# Substitutions in a nanobody against a DUF2642 protein

A methionine sits in a loop of the target, a DUF2642 domain-containing protein from Alicyclobacillaceae, beside strands bearing valine, leucine and aromatic side chains. This is the surface the nanobody faces. Every structure here is a prediction, and every binding outcome is inferred from those structures without measurement.

Target sequence: MDFGFMSNSVGKLIQVERGGPDKIKGKLLGIKGDHLAVETENGVVYVHTPHVKTISEPIVVEKQAENAEPAGVPAAPPVVLEADDFNSLIGQMEHKYVKINQGGPNALEGVVLLQREGVVTIVHKMKDYVHYPIYHIKTITWIINAMKQEEKKDDNKNAKNDNKKEDNK

Starting nanobody: EVQLVESGGGLVQPGGSLRLSCAASGYTLSTSLVGWYRQAPGKGREFVAAISSDGRTLYADSVKGRFTISRDNSKNTVYLQMNSLRAEDTAVYYCAAFSRELGEFGYWGQGTQVTVSS

Structure prediction before any mutation:
Amino acid sequence: MDFGFMSNSVGKLIQVERGGPDKIKGKLLGIKGDHLAVETENGVVYVHTPHVKTISEPIVVEKQAENAEPAGVPAAPPVVLEADDFNSLIGQMEHKYVKINQGGPNALEGVVLLQREGVVTIVHKMKDYVHYPIYHIKTITWIINAMKQEEKKDDNKNAKNDNKKEDNK
Amino acid sequence: EVQLVESGGGLVQPGGSLRLSCAASGYTLSTSLVGWYRQAPGKGREFVAAISSDGRTLYADSVKGRFTISRDNSKNTVYLQMNSLRAEDTAVYYCAAFSRELGEFGYWGQGTQVTVSS
């Protein structure tokens, strides 16, 4: 499901779904042929577009569409993973702690161990191996629990310099 | 400072066995998800096995029945027993532990070479 016609809405607020546990409100960061990247308070949510029922664009056009720098804006831009399709995006989630779906009984958090043949395997609650068909994933988010990638990080001095952390901007 | 150190690699004939060890310092493996990955020349890193904090294990299909992951919490060490080794098992084997701070497998050892000569 390609939402490429919304390219002029990149950088603007959108809402995926009108309500319910799958609702996402945030800044549209990017559009690919089968997924979107949406910046939310809890991280960048990657939306698997075949599962999208609606996307809403607010009509209110204050003076937000320009390059203003209001106080209180988080200093660091979000880390956005780049992939040509959702299967490849899931492949980039290997080794990462993720949240699958937004809420409700089908929401799941865990560490991605591997992807093969359209199935991703995660460790849920450090106890269960969950095999999740990628076809059924509505959204995925990389969760960084100890850090929000902002300045409020005083207990993080491991893996600092000479590491090959790619997501460190 | 967290360090993971692998050992036990070497040269072995097809059908042989090796036991890899992953010893940790500065980090407690008993409360963490620990995995073994391997990388053959010119290939990406491939999942081999994992052990959760409560001892549950998962294996890649290519090694199931031949490899066994285990943990000795008194030694803060995770093991990979490799039996019935094949030429396709030749790789550098890496131990990895999950880091809550990074939200990923963020602690990796230096790797130990396993070579199965046919």
């Amino acid at each position: 499901m390609d939402f490429g016609f919304m390219s002029n809405s990149v950088g603007k607020l959108i809402q995926v779904e009108r309500g319910g546990p799958d609702k996402i409100k945030g800044k549209l960061l990017g559009i690919k042929g089968d997924h979107l990247a949406v910046e939310t308070e809890n991280g960048v949510v990657y939306v698997h577009t075949p599962h999208v029922k609606t996307i809403s664009e607010p009509i209110v056009v204050e003076k937000q569409a320009e390059n203003a720098e209001p106080a209180g804006v988080p200093a660091a831009p979000p880390v956005v993973l780049e992939a040509d399709d959702f299967n490849s995006l899931i492949g980039q989630m290997e080794h990462k702690y993720v949240k699958i779906n937004q809420g409700g009984p089908n929401a799941l958090e865990g560490v991605v161990l591997l992807q093969r043949e359209g199935v991703v395997t995660i460790v849920h609650k450090m106890k269960d191996y969950v095999h999740y068909p990628i076809y059924h994933i509505k959204t995925i988010t990389w969760i960084i629990n100890a850090m929000k990638q902002e300045e409020k990080k005083d207990d993080n001095k491991n893996a600092k310099n000479d590491n090959k952390k790619e997501d460190n901007k | 400072e967290v360090q993971l150190v692998e050992s036990g690699g070497g040269l072995v004939q097809p059908g042989g066995s090796l036991r890899l060890s992953c010893a940790a310092s500065g980090y407690t493996l008993s409360t963490s998800l620990v995995g073994w990955y391997r990388q053959a020349p010119g290939k990406g890193r491939e999942f081999v096995a994992a052990i959760s904090s409560d001892g549950r294990t998962l294996y890649a299909d290519s090694v199931k029945g031949r490899f066994t992951i285990s943990r000795d919490n008194s030694k803060n060490t995770v093991y990979l027993q490799m039996n019935s080794l094949r030429a396709e098992d030749t790789a550098v084997y890496y131990c990895a532990a999950f880091s809550r701070e990074l939200g990923e497998f963020g602690y990796w050892g230096q790797g130990t070479q396993v070579t199965v000569s046919s």

Numbering is sequential along each chain, not an antibody scheme. Each step alters the best design so far, called the reference.

## Leu58→Ile and Glu104→Trp

Q: The binder's Leu58, in CDR2, packs against and hydrogen-bonds to target Tyr129, while Glu104, in CDR3, forms a salt bridge with target Lys96. What do isoleucine and tryptophan do here?

A: They make a poorer predicted binder, and the start remains the reference. No reliable pose emerges, so contacts cannot say which substitution is responsible.

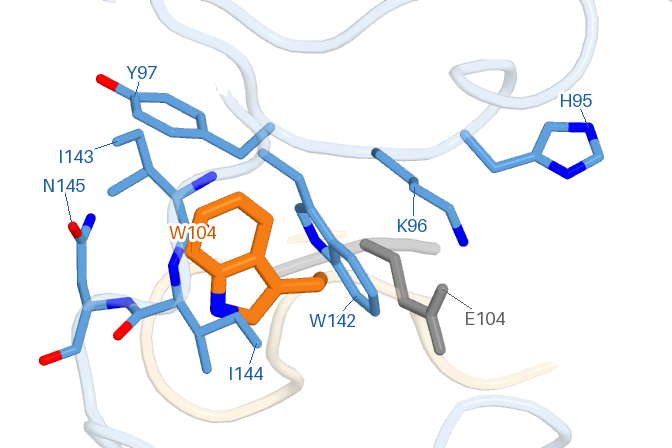
Glu104→Trp is overlaid on the earlier pose, old side chain gray and new orange, with target residues including Lys96 and Trp142 in blue. Only one of the repeated predictions is pictured each time, with dashes for its possible hydrogen bonds; only those that persist from model to model count as bonds in the text.

## Ser52→Thr and Phe98→Pro

Q: Ser52 in CDR2 hydrogen-bonds to the backbone of target Met126, and Phe98 in CDR3 covers target Tyr97, Val111 and Met126. How do threonine and proline compare?

A: This design is a better predicted binder and becomes the reference. Thr52 rests against target Lys127 and Tyr129, while Pro98 keeps only Met126. Binder Leu33 and Asp54 lose their packing against target Val111 and Lys127, respectively. Threonine's extra methyl may outweigh these losses, though neither substitution is tested alone.

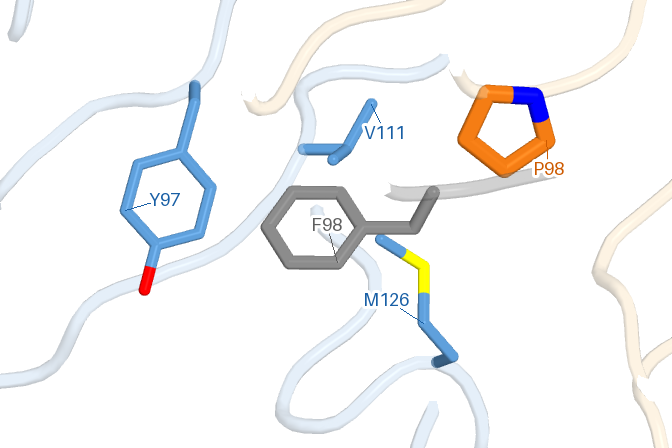
Phe98→Pro is shown with target Tyr97, Val111 and Met126.

## Phe105→Ser

Q: Phe105 in CDR3 lies against target His95, Val111 and Leu113, and its backbone bonds to that of His95. What happens with serine?

A: The result is a poorer predicted binder, with no dependable pose, and is dropped. A small polar side chain probably cannot cover this largely nonpolar patch.

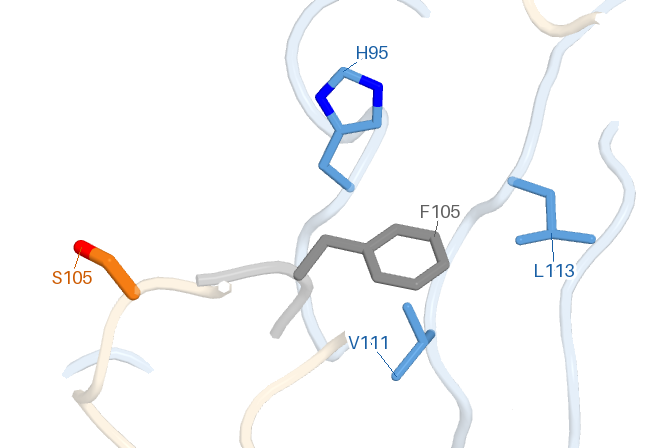
Phe105→Ser is overlaid on the earlier pose beside target His95, Val111 and Leu113.

## Ile51→Pro and Thr52→Arg

Q: In CDR2, Ile51 grazes target Tyr129, and Thr52 packs against target Lys127 and Tyr129. What follows from proline and arginine?

A: A far poorer predicted binder follows, so the reference stands. Its placement is uncertain. Proline may distort the backbone, or arginine may be too long for the space.

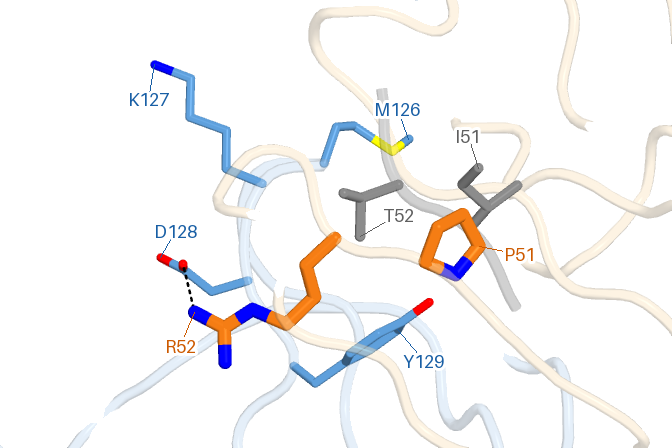
Ile51→Pro and Thr52→Arg appear with target Met126 through Tyr129.

## Leu33→Tyr

Q: Leu33 in CDR1 contacts target Val123 and Met126. How does tyrosine fare?

A: It gives a poorer predicted binder and is not kept. The complex has no convincing pose; perhaps the larger, hydroxyl-tipped ring fits this nonpolar spot badly.

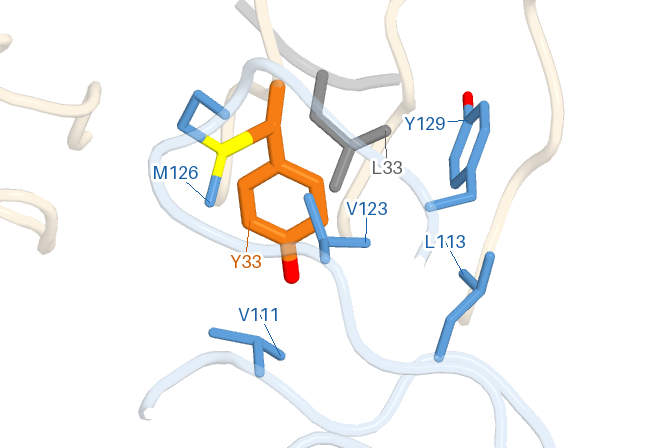
Leu33→Tyr is shown among target residues including Val111, Val123 and Met126.

## Asp54→Gly

Q: Asp54 in CDR2 only brushes target Lys127. Does removing its side chain matter?

A: The variant is a comparable predicted binder, and the reference keeps aspartate. Gly54 makes no lasting contact, while other binder residues gain some and Arg56 loses its bond to target Lys127. The aspartate seems to contribute little.

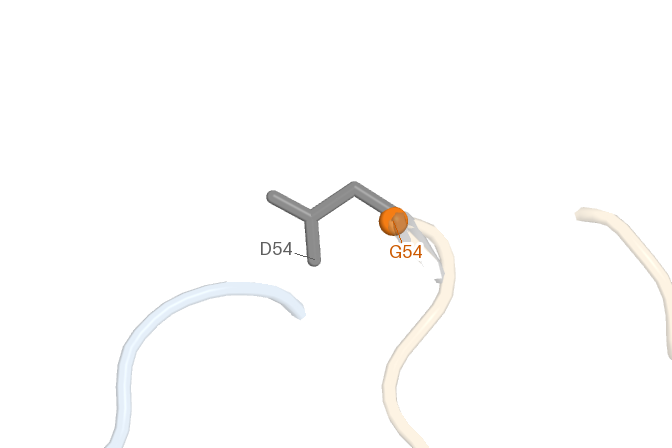
Asp54→Gly is shown with the old binder overlaid on the new pose and no target residue near enough to draw.

## Glu104→Gly

Q: In the current reference, Glu104 of CDR3 leans on target Lys96. What does glycine change?

A: The design is a far better predicted binder and takes over as the reference. Gly104 lightly touches target His95, Lys96, Tyr97 and Val111, and binder Leu33 regains Val111. Less bulk or more backbone freedom may let CDR3 settle against the target strand.

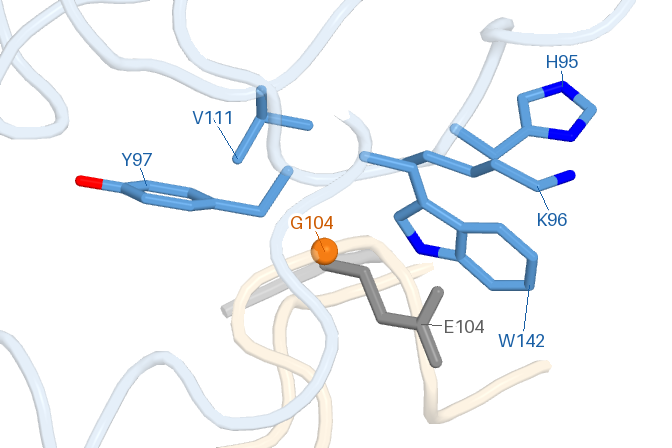
Glu104→Gly appears with target His95, Lys96, Tyr97, Val111 and Trp142.

## Ser53→Gly and Leu58→Val

Q: In CDR2, Ser53 hydrogen-bonds to the backbone of target Met126 through both backbone and side chain, and Leu58 rests on target Tyr129. What if both shrink?

A: The pair yields a poorer predicted binder and is discarded. The nanobody docks differently, with Gly53 bonding to target His95 and Val58 grazing Met126. Losing the hydroxyl or leucine's reach may loosen CDR2.

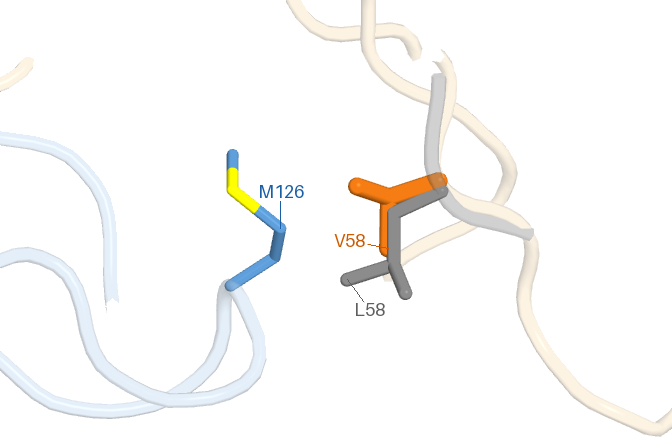
Leu58→Val is shown near target Met126, with the old binder overlaid on the new pose.

## Arg100→Glu

Q: Arg100 in CDR3 packs against target Met147. What does reversing its charge do?

A: It makes a poorer predicted binder, so arginine stays. In the altered pose, Glu100 lies near target Glu94, suggesting repulsion between the negative charges.

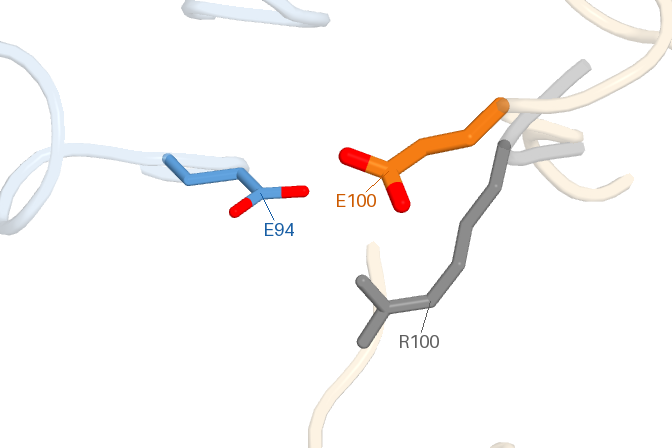
Arg100→Glu is shown near target Glu94, with the old binder overlaid on the new pose.

## Gly103→Val and Phe105→His

Q: In CDR3, Gly103 skims target Tyr97 and Ala146, and Phe105 covers target His95, Val111 and Leu113. How do valine and histidine fare?

A: Together they give a far poorer predicted binder, and neither is kept. The pose changes, with His105 hydrogen-bonding to target Tyr129 and Val103 near Leu114 and Arg116. Histidine may be too polar for the original patch, or valine may crowd the loop.

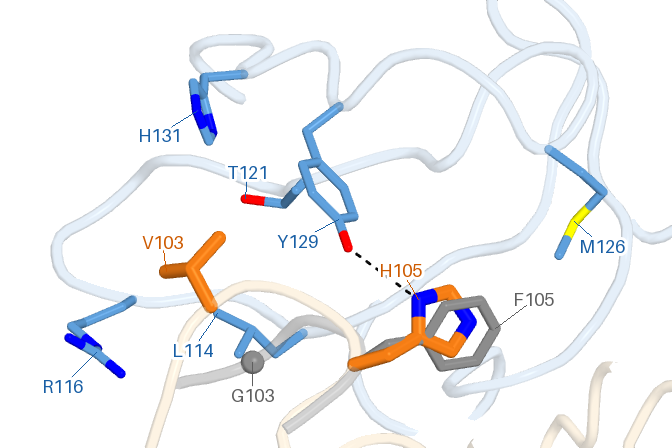
Gly103→Val and Phe105→His appear near target Leu114, Arg116 and Tyr129, with the old binder overlaid on the new pose.

## Ala50→Lys and Gly103→Ala

Q: Ala50 in CDR2 sits against target Leu113 and bonds through its backbone to Tyr129, while Gly103 skims target Tyr97 and Ala146. What if both grow?

A: The reference holds, as this is a far poorer predicted binder. No trustworthy pose results. Burying lysine's charge against leucine is a plausible cause, although alanine may contribute.

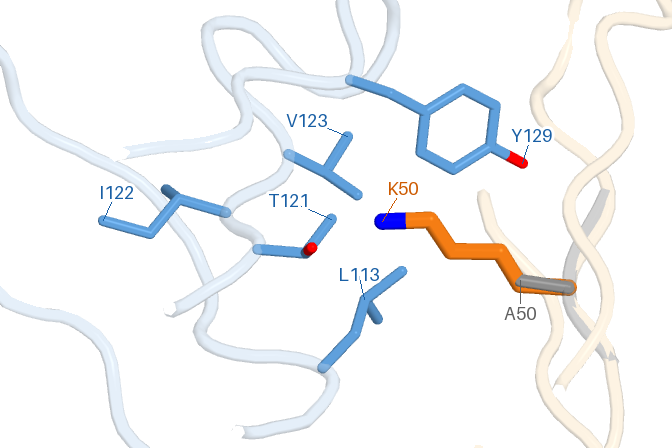
Ala50→Lys is overlaid on the earlier pose near target Leu113, Val123 and Tyr129.

## Phe105→Thr

Q: What happens when threonine replaces the binder's Phe105 ring over target His95, Val111 and Leu113?

A: The variant is a far poorer predicted binder and is set aside. It cannot be placed reliably. Like serine, threonine probably offers too little nonpolar surface.

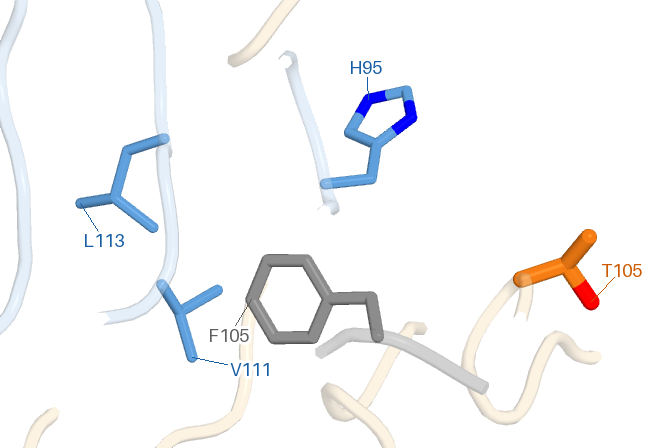
Phe105→Thr is overlaid on the earlier pose beside target His95, Val111 and Leu113.

## Glu101→Trp and Phe105→Asn

Q: Glu101 in CDR3 has glancing contact with target Ile144 through Met147, and Phe105 occupies the patch at target His95. What do tryptophan and asparagine bring?

A: They bring a far poorer predicted binder, leaving the reference unchanged. The nanobody shifts, and neither new residue holds a contact. Loss of the phenyl ring would fit the other results at 105, but tryptophan's share is unknown.

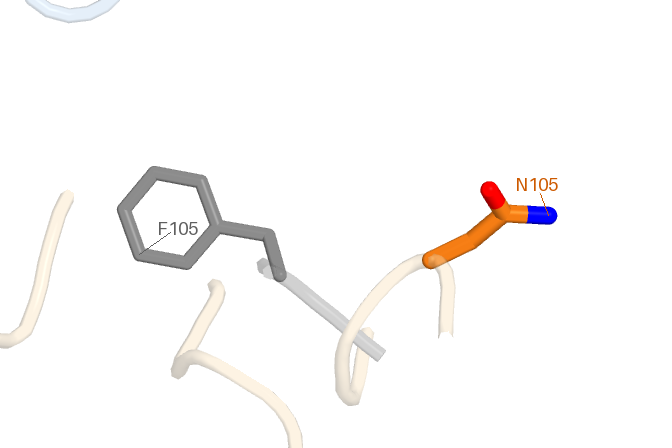
Phe105→Asn is shown with the old binder overlaid on the new pose and no target residue within drawing range.

## Thr52→Ile and Arg56→Val

Q: In CDR2, Thr52 packs against target Lys127 and Tyr129, while Arg56 hydrogen-bonds to both and forms a salt bridge with target Asp128. How do nonpolar replacements compare?

A: This poorer predicted binder is not carried forward. In a different pose, Ile52 meets target Lys96, Tyr97 and Val111, and Val56 meets Ala146. Arginine's polar contacts may have helped position CDR2, though the two effects cannot be separated.

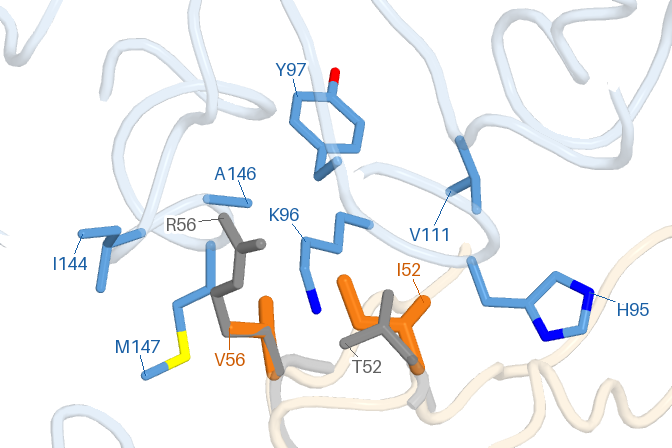
Thr52→Ile and Arg56→Val appear near target Lys96, Tyr97, Val111 and Ala146, with the old binder overlaid on the new pose.

## Ser53→Thr and Pro98→Phe

Q: The binder's Ser53 hydrogen-bonds to target Met126, and its Pro98 packs against the same residue. What comes of threonine and a return to phenylalanine?

A: The design is a better predicted binder and becomes the reference. Thr53 keeps serine's hydrogen bonds and adds packing against Met126, while Phe98 again spans target Tyr97, Val111 and Met126. Fuller nonpolar coverage from either or both probably explains the gain.

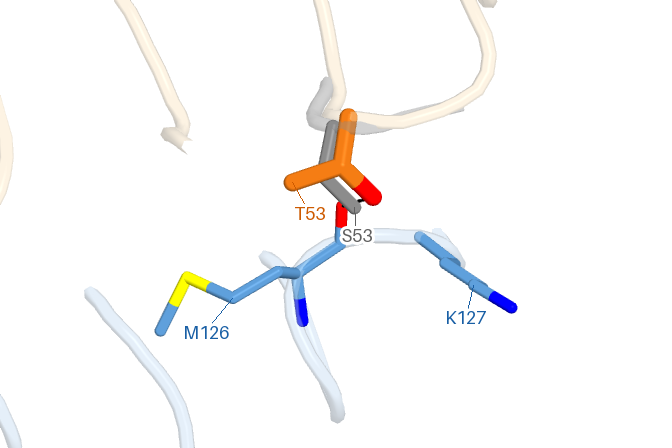
Ser53→Thr is shown with target Met126 and Lys127, the old binder overlaid on the new pose.

## Ser52→Thr, Ser53→Thr and Glu104→Gly together

The best design overall carries these three substitutions. It is a far better predicted binder than the start, with a confidently modelled interface.

Final nanobody: EVQLVESGGGLVQPGGSLRLSCAASGYTLSTSLVGWYRQAPGKGREFVAAITTDGRTLYADSVKGRFTISRDNSKNTVYLQMNSLRAEDTAVYYCAAFSRELGGFGYWGQGTQVTVSS

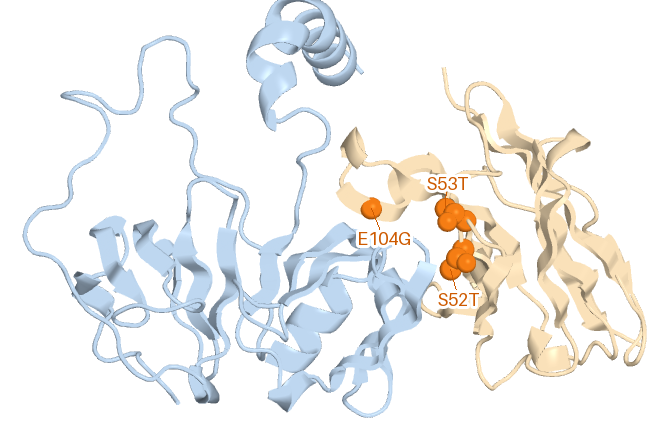
The final complex shows the target in pale blue and the binder in pale orange, with side chains that differ from the start as orange spheres.

The predictions favor nonpolar cover over the target's Val111, Leu113, Val123 and Met126. The binder's Phe105 appears central, joined by Leu33, Phe98 and a small Ala50, while framework Tyr37, Phe47 and Trp108 extend the contact around target His95 and Leu113.

Along target Met126 to Tyr129, they favor compact threonines at binder positions 52 and 53, Arg56 opposite target Asp128, and Leu58 against Tyr129. In CDR3 they favor glycine at 103 and 104, where the loop's backbone pairs with target His95 and Tyr97.

They disfavor small or polar residues at binder position 105, tyrosine at 33 and glutamate at 100. Lysine at 50, proline at 51 and larger residues at 52 also look best avoided, although that evidence comes only from paired substitutions.